# Nanobody variants against a YhcH/YjgK/YiaL family protein

The starting design was a 125-residue nanobody that lay across strands and loops of its target, a YhcH/YjgK/YiaL family protein.

Target sequence: MILDLLSNAQLYYNQGPLFTKAFEYLSQTDFSKVEKGKYELDGQNLFAIVNEYDTVSPDNEQMESHKKYIDIQYIVAGAERIGHDFLKTQTPSQAYDNEKDFMLWGEKPSFFSVLQQGMFAVFFPHDLHMPNIKIDAPAYVKKVVIKVAVQ

Starting design: QVQLQESGGGLVQPGSSLRLSCAASGFDFSEYYMHWVRQAPGKGPEWVSIIAITGHHTNYATSVKGRFSISRDNPSKTLYLQMNSLRPEDSAVYYCARSHQRQSRSGIEYIIDYRGQGTQVTVSS

Folding the sequences together gives this model.
Amino acid sequence: MILDLLSNAQLYYNQGPLFTKAFEYLSQTDFSKVEKGKYELDGQNLFAIVNEYDTVSPDNEQMESHKKYIDIQYIVAGAERIGHDFLKTQTPSQAYDNEKDFMLWGEKPSFFSVLQQGMFAVFFPHDLHMPNIKIDAPAYVKKVVIKVAVQ
Amino acid sequence: QVQLQESGGGLVQPGSSLRLSCAASGFDFSEYYMHWVRQAPGKGPEWVSIIAITGHHTNYATSVKGRFSISRDNPSKTLYLQMNSLRPEDSAVYYCARSHQRQSRSGIEYIIDYRGQGTQVTVSS
């Protein structure tokens, strides 16, 4: 897992050319002018999802993970908590869905981070995460999720 | 224990209106996305509408856009569906539902984890 400011994204360009392209897209785009939706950046290897939503209670949410794609989650507007844990010996609560690239984990997060406007998080396949969680009360968030194909 | 109880169904003529209600308990209603789903006899379930927690957006199935209106009253923990200009094809059992979320390759998906017992709406001449 990586958690940082977009202004420090150059520290992570050594992750590969798809990461560099993703962070350049995030830095060069005025998302106040971008509607929610899916945007291909390099075919199936790299695409962005622009989301707008209200943050939710963690009470009935589960942590998730992905096998085919790495997540870069960037906060455009608002703030949220993300629950975290490391994959060790846990068993999934929902088995991997190959079509959706998605699995669920029943354990509670071991800790929460707070992401504010201008921050991003990177979730690799072993990073269990529970995103979109309210800080205090439900609040509006605009977030870009970039899907980076695992090589 | 999550409980969702729908009411307000009935038998009406085409062109009529009905308002469905859903009383929620056993969870913090003001912190969840809510849905209406319907199921006609011999058909699979059909998603009807969703409402955001703060009410900043709603969405509808194409078949009901412009005729149906979803709303919520968070203090009373109640979800509503105003159904206008009812048609025979709107005849179904209507369920109120709660969802959790996941981030898929298509965006945020809202997955229903609880629904109520339903209320019957029958539109016939």

All structures and effects on binding came from computation, not experiment. Numbering is sequential along each chain.

In CDR1, Glu31 formed a salt bridge with target Lys134, while Tyr33 joined CDR2 residues Ile53 and Thr54 around target Asp54. In CDR3, Gln101 met target Asn132, Arg105 lay against target Phe47 and Tyr69, and Ile108 covered target Asn51 and Tyr53. This design was the first lead, and each variant was built on the current lead.

## Thr54Asn + Ile108Ser

When Thr54Asn + Ile108Ser was applied, predicted binding fell sharply. Thr54 had hydrogen-bonded to target Asp54, and Ile108 had offered target Tyr53 a nonpolar surface that serine lacks. The variant could not be placed reliably, leaving the cause unresolved.

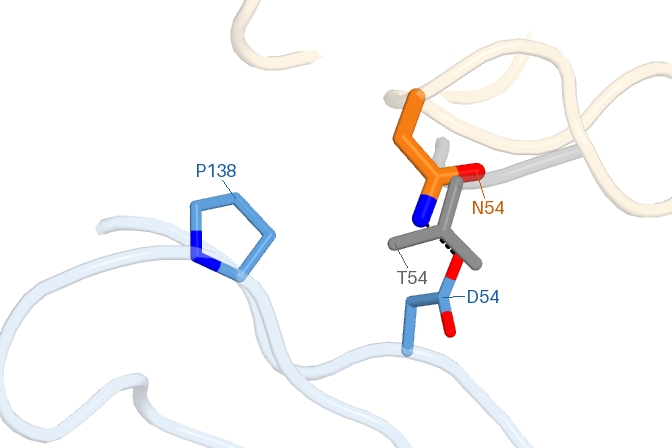
Thr54Asn is shown near target Asp54 and Pro138, with the old side chain gray, the new one orange and target residues blue. Each close-up shows one of several predicted models, with close polar atoms joined by dashes; the discussion ignores those that don't recur across predictions.

## Ile53Tyr + Tyr110Ile

The Ile53Tyr + Tyr110Ile variant seemed, as modelled, to bind far less strongly than the current lead. Ile53 had nestled against target Asp54, Val56 and Pro138, whereas Tyr110 only grazed target Tyr53. A ring at binder position 53 may be too bulky, but no dependable structure emerged.

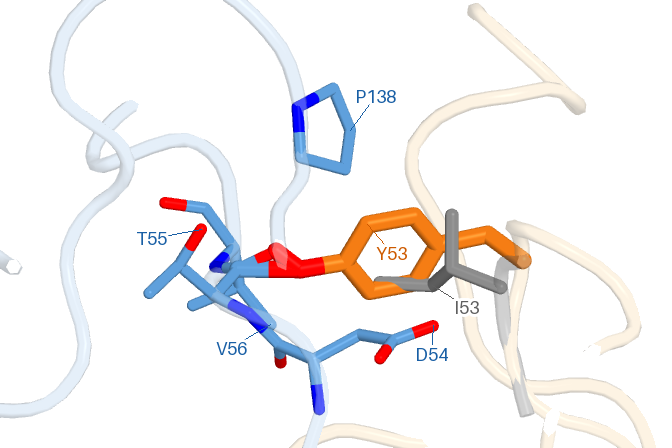
Ile53Tyr is shown with target Asp54, Val56 and Pro138.

## Glu31Arg + Asp113Leu

The Glu31Arg + Asp113Leu variant was a much weaker predicted binder than the current lead. Arginine reversed the charge that had paired with target Lys134, while Asp113 had only brushed target Asn60. Repulsion was plausible, although the new orientation was uncertain.

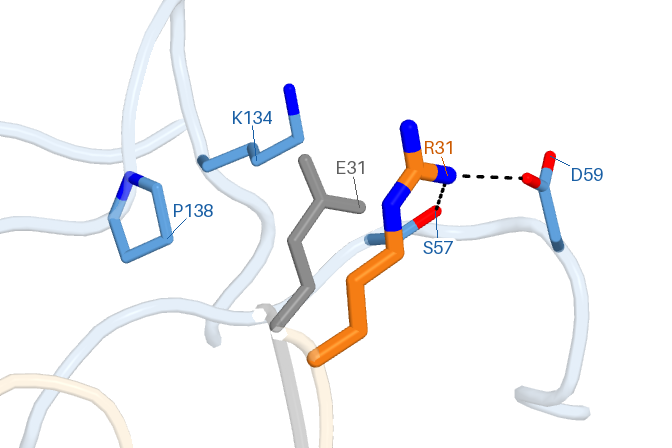
Glu31Arg is shown with target Ser57, Asp59 and Lys134.

## Glu31Met + His100Ile

Introducing Glu31Met + His100Ile left predicted affinity about the same, and the lead stood. Met31 lost the salt bridge and a hydrogen bond to target Ser57 but reached target Pro138, and Ile100 settled against target Glu61. Added packing may have offset the polar losses.

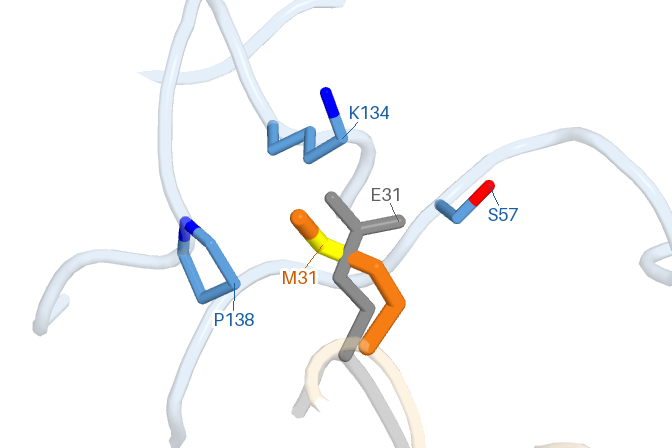
Glu31Met is shown with target Ser57, Lys134 and Pro138.

## Tyr33Leu + Ser106Ile

With Tyr33Leu + Ser106Ile applied, computed binding dropped steeply. Tyr33 had contacted target Val56 and hydrogen-bonded to the target Asp54 backbone, a bond that leucine's side chain cannot make. Ser106 had scarcely reached target Ile49. The new contacts could not be assigned.

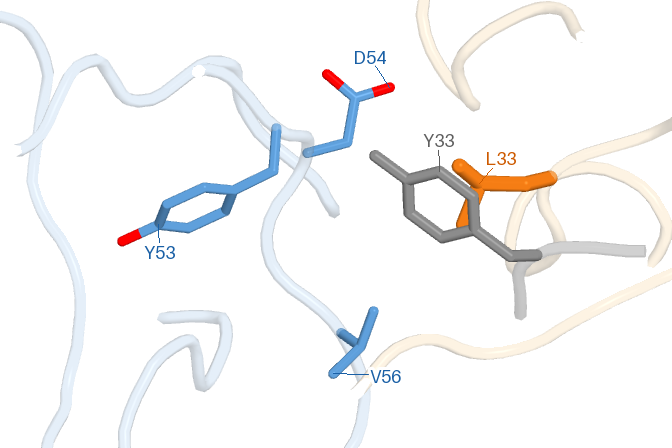
Tyr33Leu is shown with target Tyr53, Asp54 and Val56.

## Glu31Asp + Arg105Leu

The Glu31Asp + Arg105Leu variant was predicted to bind more strongly than the current lead, and both changes were carried forward. Asp31 kept the salt bridge to target Lys134. Leu105 retained contact with target Phe47, Tyr69 and Asp101 and added Lys100 and Lys147. Arg105 had been close to target Lys68, so a neutral side chain may have suited this aromatic, lysine-rich patch, though neither change was tested alone.

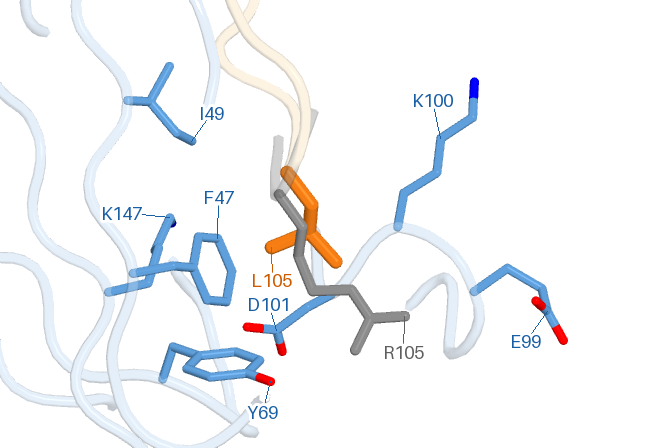
Arg105Leu is shown with target Phe47, Tyr69, Lys100 and Lys147.

## Tyr33Phe + Gly107Ser

The Tyr33Phe + Gly107Ser variant was computed to be a far weaker binder than the current lead. Phenylalanine lacks a hydroxyl to offer the target Asp54 backbone, and serine added bulk where Gly107 had skimmed target Ile49 and Asn51. Without a trustworthy placement, either explanation remained possible.

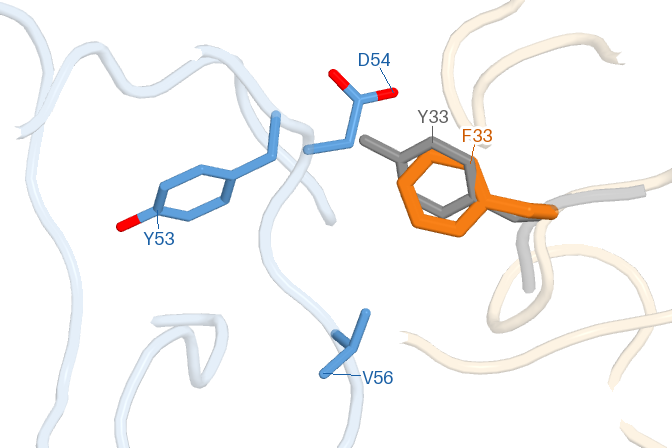
Tyr33Phe is shown with target Tyr53, Asp54 and Val56.

## Arg102Leu + Tyr110Ile

Introducing Arg102Leu + Tyr110Ile greatly lowered predicted affinity. Leu102 removed a like charge near target Lys100 and touched target Leu104 as well as Phe102. Ile110 lost a marginal contact with target Tyr53, and binder His57 and Gln101 parted from target Tyr140 and Val56, respectively. These mixed shifts did not clearly explain so large a fall.

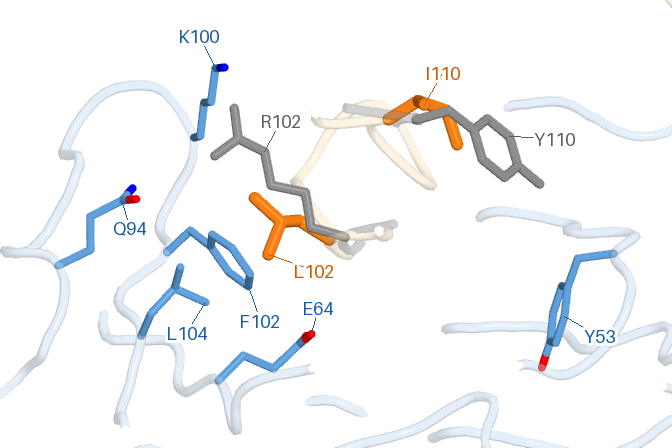
Arg102Leu and Tyr110Ile are shown with target Tyr53, Lys100, Phe102 and Leu104.

## Ala52Asn + Ile108Met

When Ala52Asn + Ile108Met was applied, predicted binding stayed roughly flat, and neither change was kept. Asn52 gained a hydrogen bond to target Asp54, and Met108 preserved packing against target Asn51 and Tyr53. Binder Tyr33 and Ile53 lost contact with target Val56, perhaps cancelling the gain.

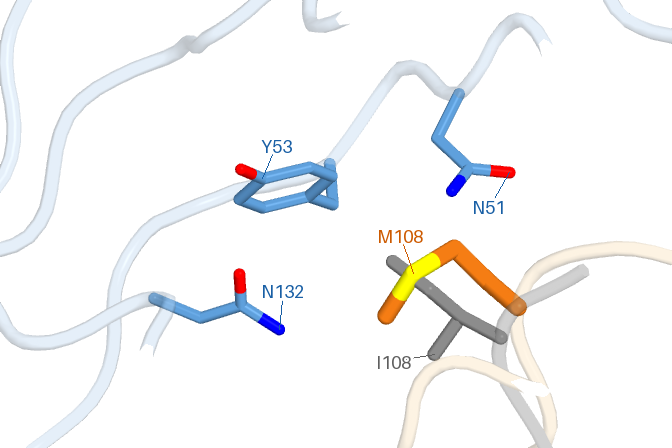
Ile108Met is shown with target Asn51, Tyr53 and Asn132.

## Ile53Tyr + Leu105Gln

The Ile53Tyr + Leu105Gln variant appeared in the prediction to bind much less strongly than the current lead. Tyrosine again added bulk where Ile53 had met target Pro138, and a polar amide replaced the leucine facing target Phe47 and Tyr69. Either could have hurt, but the complex was poorly defined.

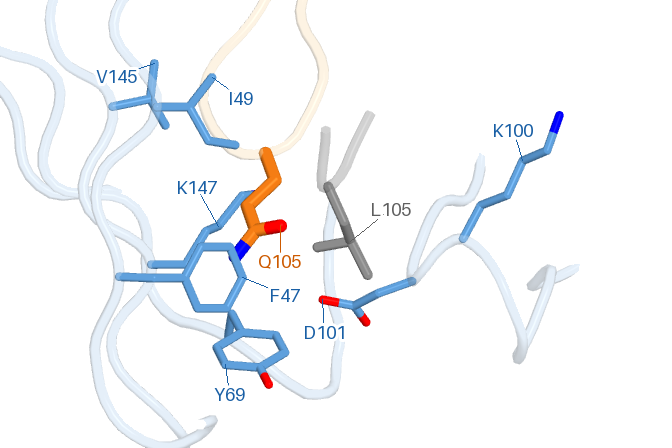
Leu105Gln, laid onto the earlier design's pose, is shown with target Phe47, Tyr69 and Lys147.

## Asp31Ile + Ala52Gln

The Asp31Ile + Ala52Gln variant was a far weaker predicted binder than the current lead. Gln52 made only glancing contacts, and Ile31 lost both the salt bridge and the packing with target Lys134. The tolerated Met31 had kept that packing, suggesting that losing this lysine entirely may have been costly.

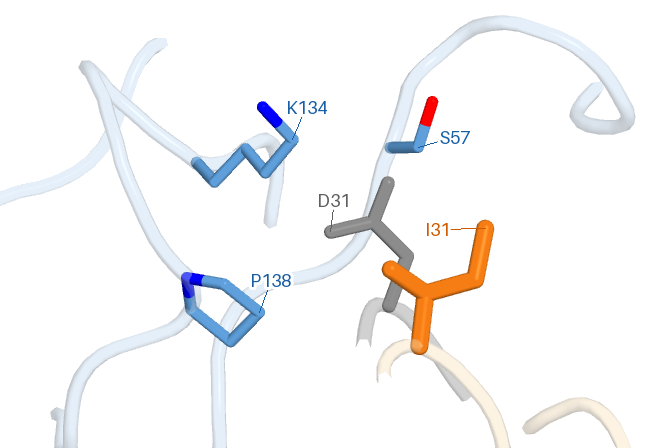
Asp31Ile is shown with target Ser57, Lys134 and Pro138.

## Tyr33Arg + Ile53Leu

Introducing Tyr33Arg + Ile53Leu sharply reduced computed affinity. Both original residues had rested on target Asp54 and Val56. Arginine might in principle pair with that aspartate, but no credible arrangement was obtained to show it.

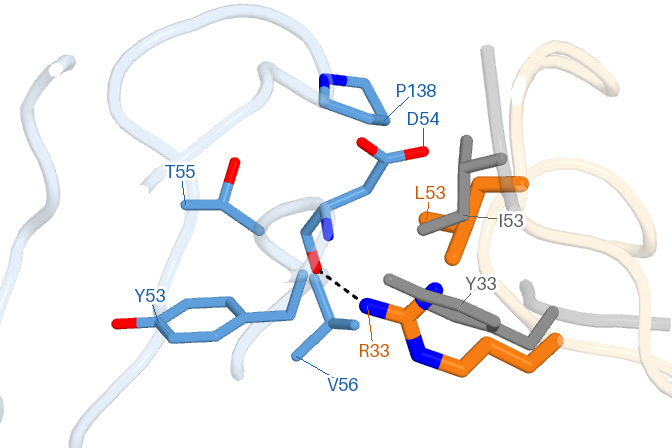
Tyr33Arg and Ile53Leu are shown with target Asp54, Val56 and Pro138.

## Asp31Tyr + Gln101Lys

With Asp31Tyr + Gln101Lys applied, predicted binding went far down. The pair removed the acidic partner of target Lys134 and put a charge where Gln101 had lain against target Val56 and Asn132. The resulting geometry was too uncertain to interpret.

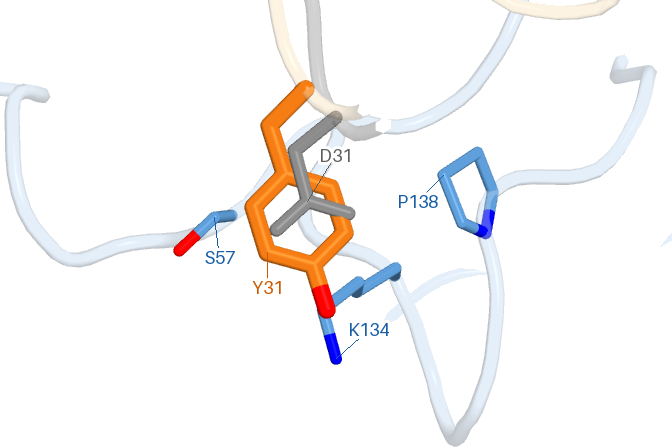
Asp31Tyr is shown with target Ser57, Lys134 and Pro138.

## Asp28Thr

The Asp28Thr variant was modelled as binding more strongly than the current lead, and replaced it. Neither residue at position 28 touched the target consistently. However, binder Asp31 gained a backbone-to-backbone hydrogen bond with target Ser57, and binder Tyr32 shifted from target Asn60 to Ser57. The benefit was probably indirect, through the positioning of CDR1.

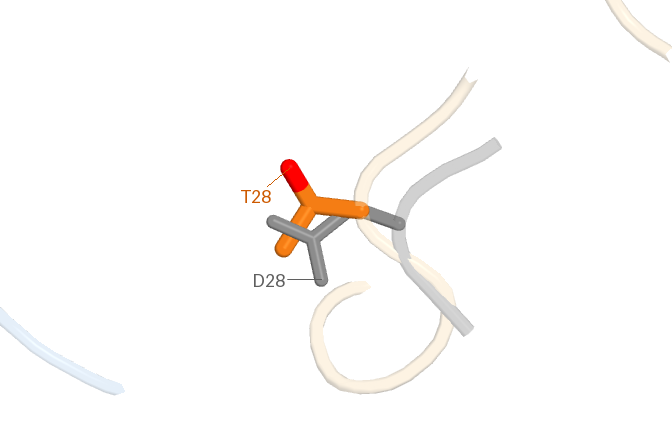
Asp28Thr is shown with no target residue close enough to draw.

## Ile53Pro + Gln101Met

The Ile53Pro + Gln101Met variant was a far stronger predicted binder than the current lead, and both changes were retained. Pro53 stayed against target Asp54 and Pro138 but gave up a backbone hydrogen bond and contact with target Val56. Met101 lost a hydrogen bond to target Asn132 while extending its packing to target Tyr53. Proline may have stiffened CDR2, and methionine may have better matched its partly nonpolar surroundings, but their contributions were not separated.

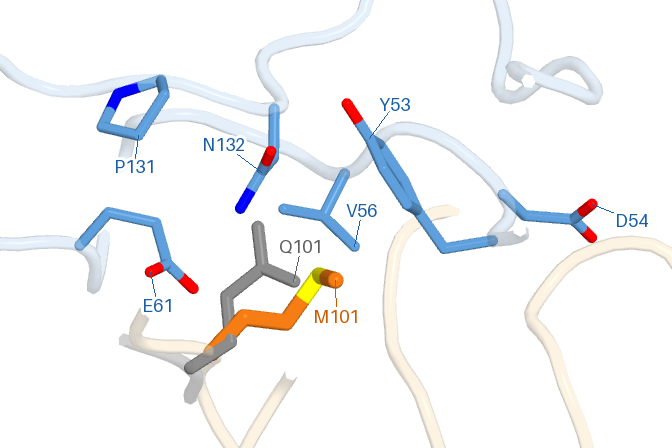
Gln101Met is shown with target Tyr53, Val56, Glu61 and Asn132.

## Met101Leu + Ile108Leu

Introducing Met101Leu + Ile108Leu roughly preserved predicted affinity, leaving the lead unchanged. Leu101 lost target Tyr53 but held Val56 and Asn132, and Leu108 reproduced the isoleucine's contacts. Both sites apparently accepted more than one nonpolar shape.

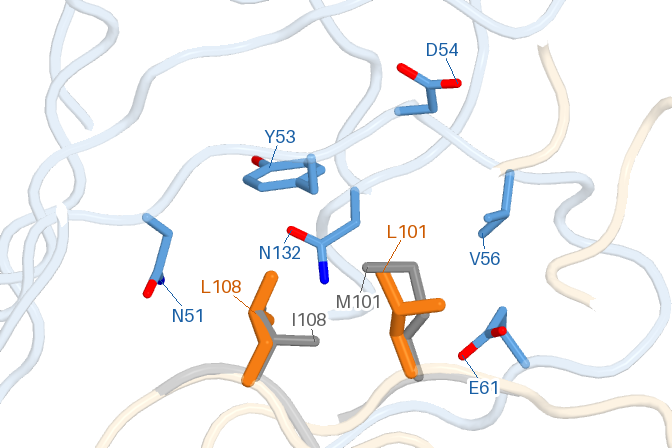
Met101Leu and Ile108Leu are shown with target Asn51, Tyr53, Val56 and Asn132.

## Leu105Phe

When Leu105Phe was applied, computed binding stayed about level, and leucine was kept. The ring maintained leucine's contacts and reached target Phe47, against which Leu105 no longer packed in the current lead. The patch seemed to accommodate extra bulk without rewarding it.

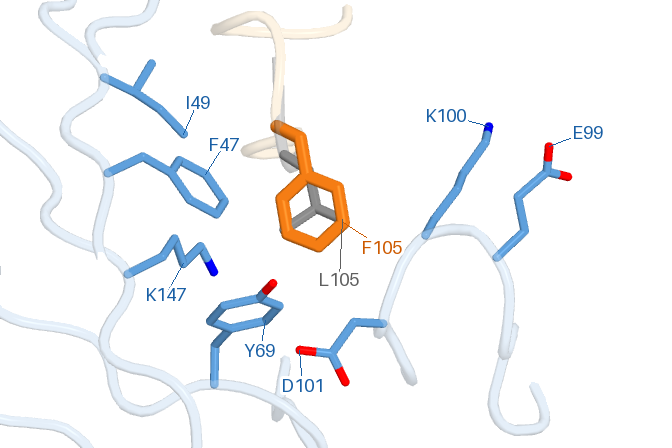
Leu105Phe is shown with target Phe47, Tyr69, Lys100 and Lys147.

## Ala52Tyr + Gln103Leu

The Ala52Tyr + Gln103Leu variant was predicted to bind about as strongly as the current lead and was not adopted. Tyr52 added packing with target Tyr53. Leu103 traded a hydrogen bond to target Asn51 and contact with Val145 for packing against target Asn51, Tyr53 and Asn132. Backbone hydrogen bonds from binder Asp31 and Met101 disappeared, possibly balancing the gains.

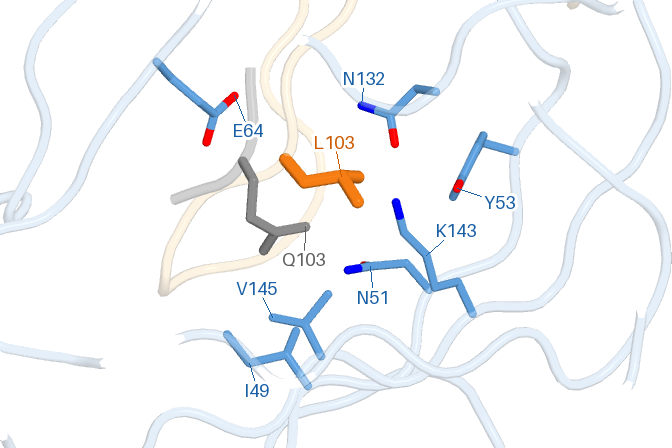
Gln103Leu is shown with target Asn51, Tyr53, Asn132 and Val145.

## The resulting design and the target's preferences

The best design overall carried Asp28Thr + Glu31Asp + Ile53Pro + Gln101Met + Arg105Leu. It was predicted to bind far more strongly than the start, with a confidently modelled interface.

Final design: QVQLQESGGGLVQPGSSLRLSCAASGFTFSDYYMHWVRQAPGKGPEWVSIIAPTGHHTNYATSVKGRFSISRDNPSKTLYLQMNSLRPEDSAVYYCARSHMRQSLSGIEYIIDYRGQGTQVTVSS

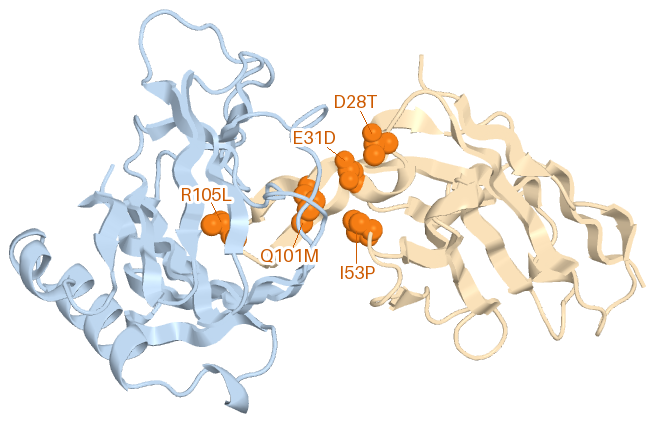
The final complex is shown with the target pale blue, the binder pale orange and side chains that differ from the start as orange spheres.

The predictions favored a binder that surrounded target Asp54 with hydrogen bonds from Tyr33 and Thr54 and packing from a compact Pro53. They also favored an acidic residue at binder position 31 facing target Lys134, although methionine was tolerated in one pairing, and threonine over aspartate at position 28. In CDR3, they favored nonpolar side chains at 101 against target Val56 and Asn132, at 105 against target Tyr69 and nearby lysines, and at 108 against target Asn51 and Tyr53.

The predictions argued against replacing binder Tyr33 or Tyr110, placing tyrosine at 53, or putting arginine, isoleucine or tyrosine at 31. Polar or positively charged side chains at 101, 105 and 108 also fared less well. Because these cautions came from paired changes, each remains an inference about its position.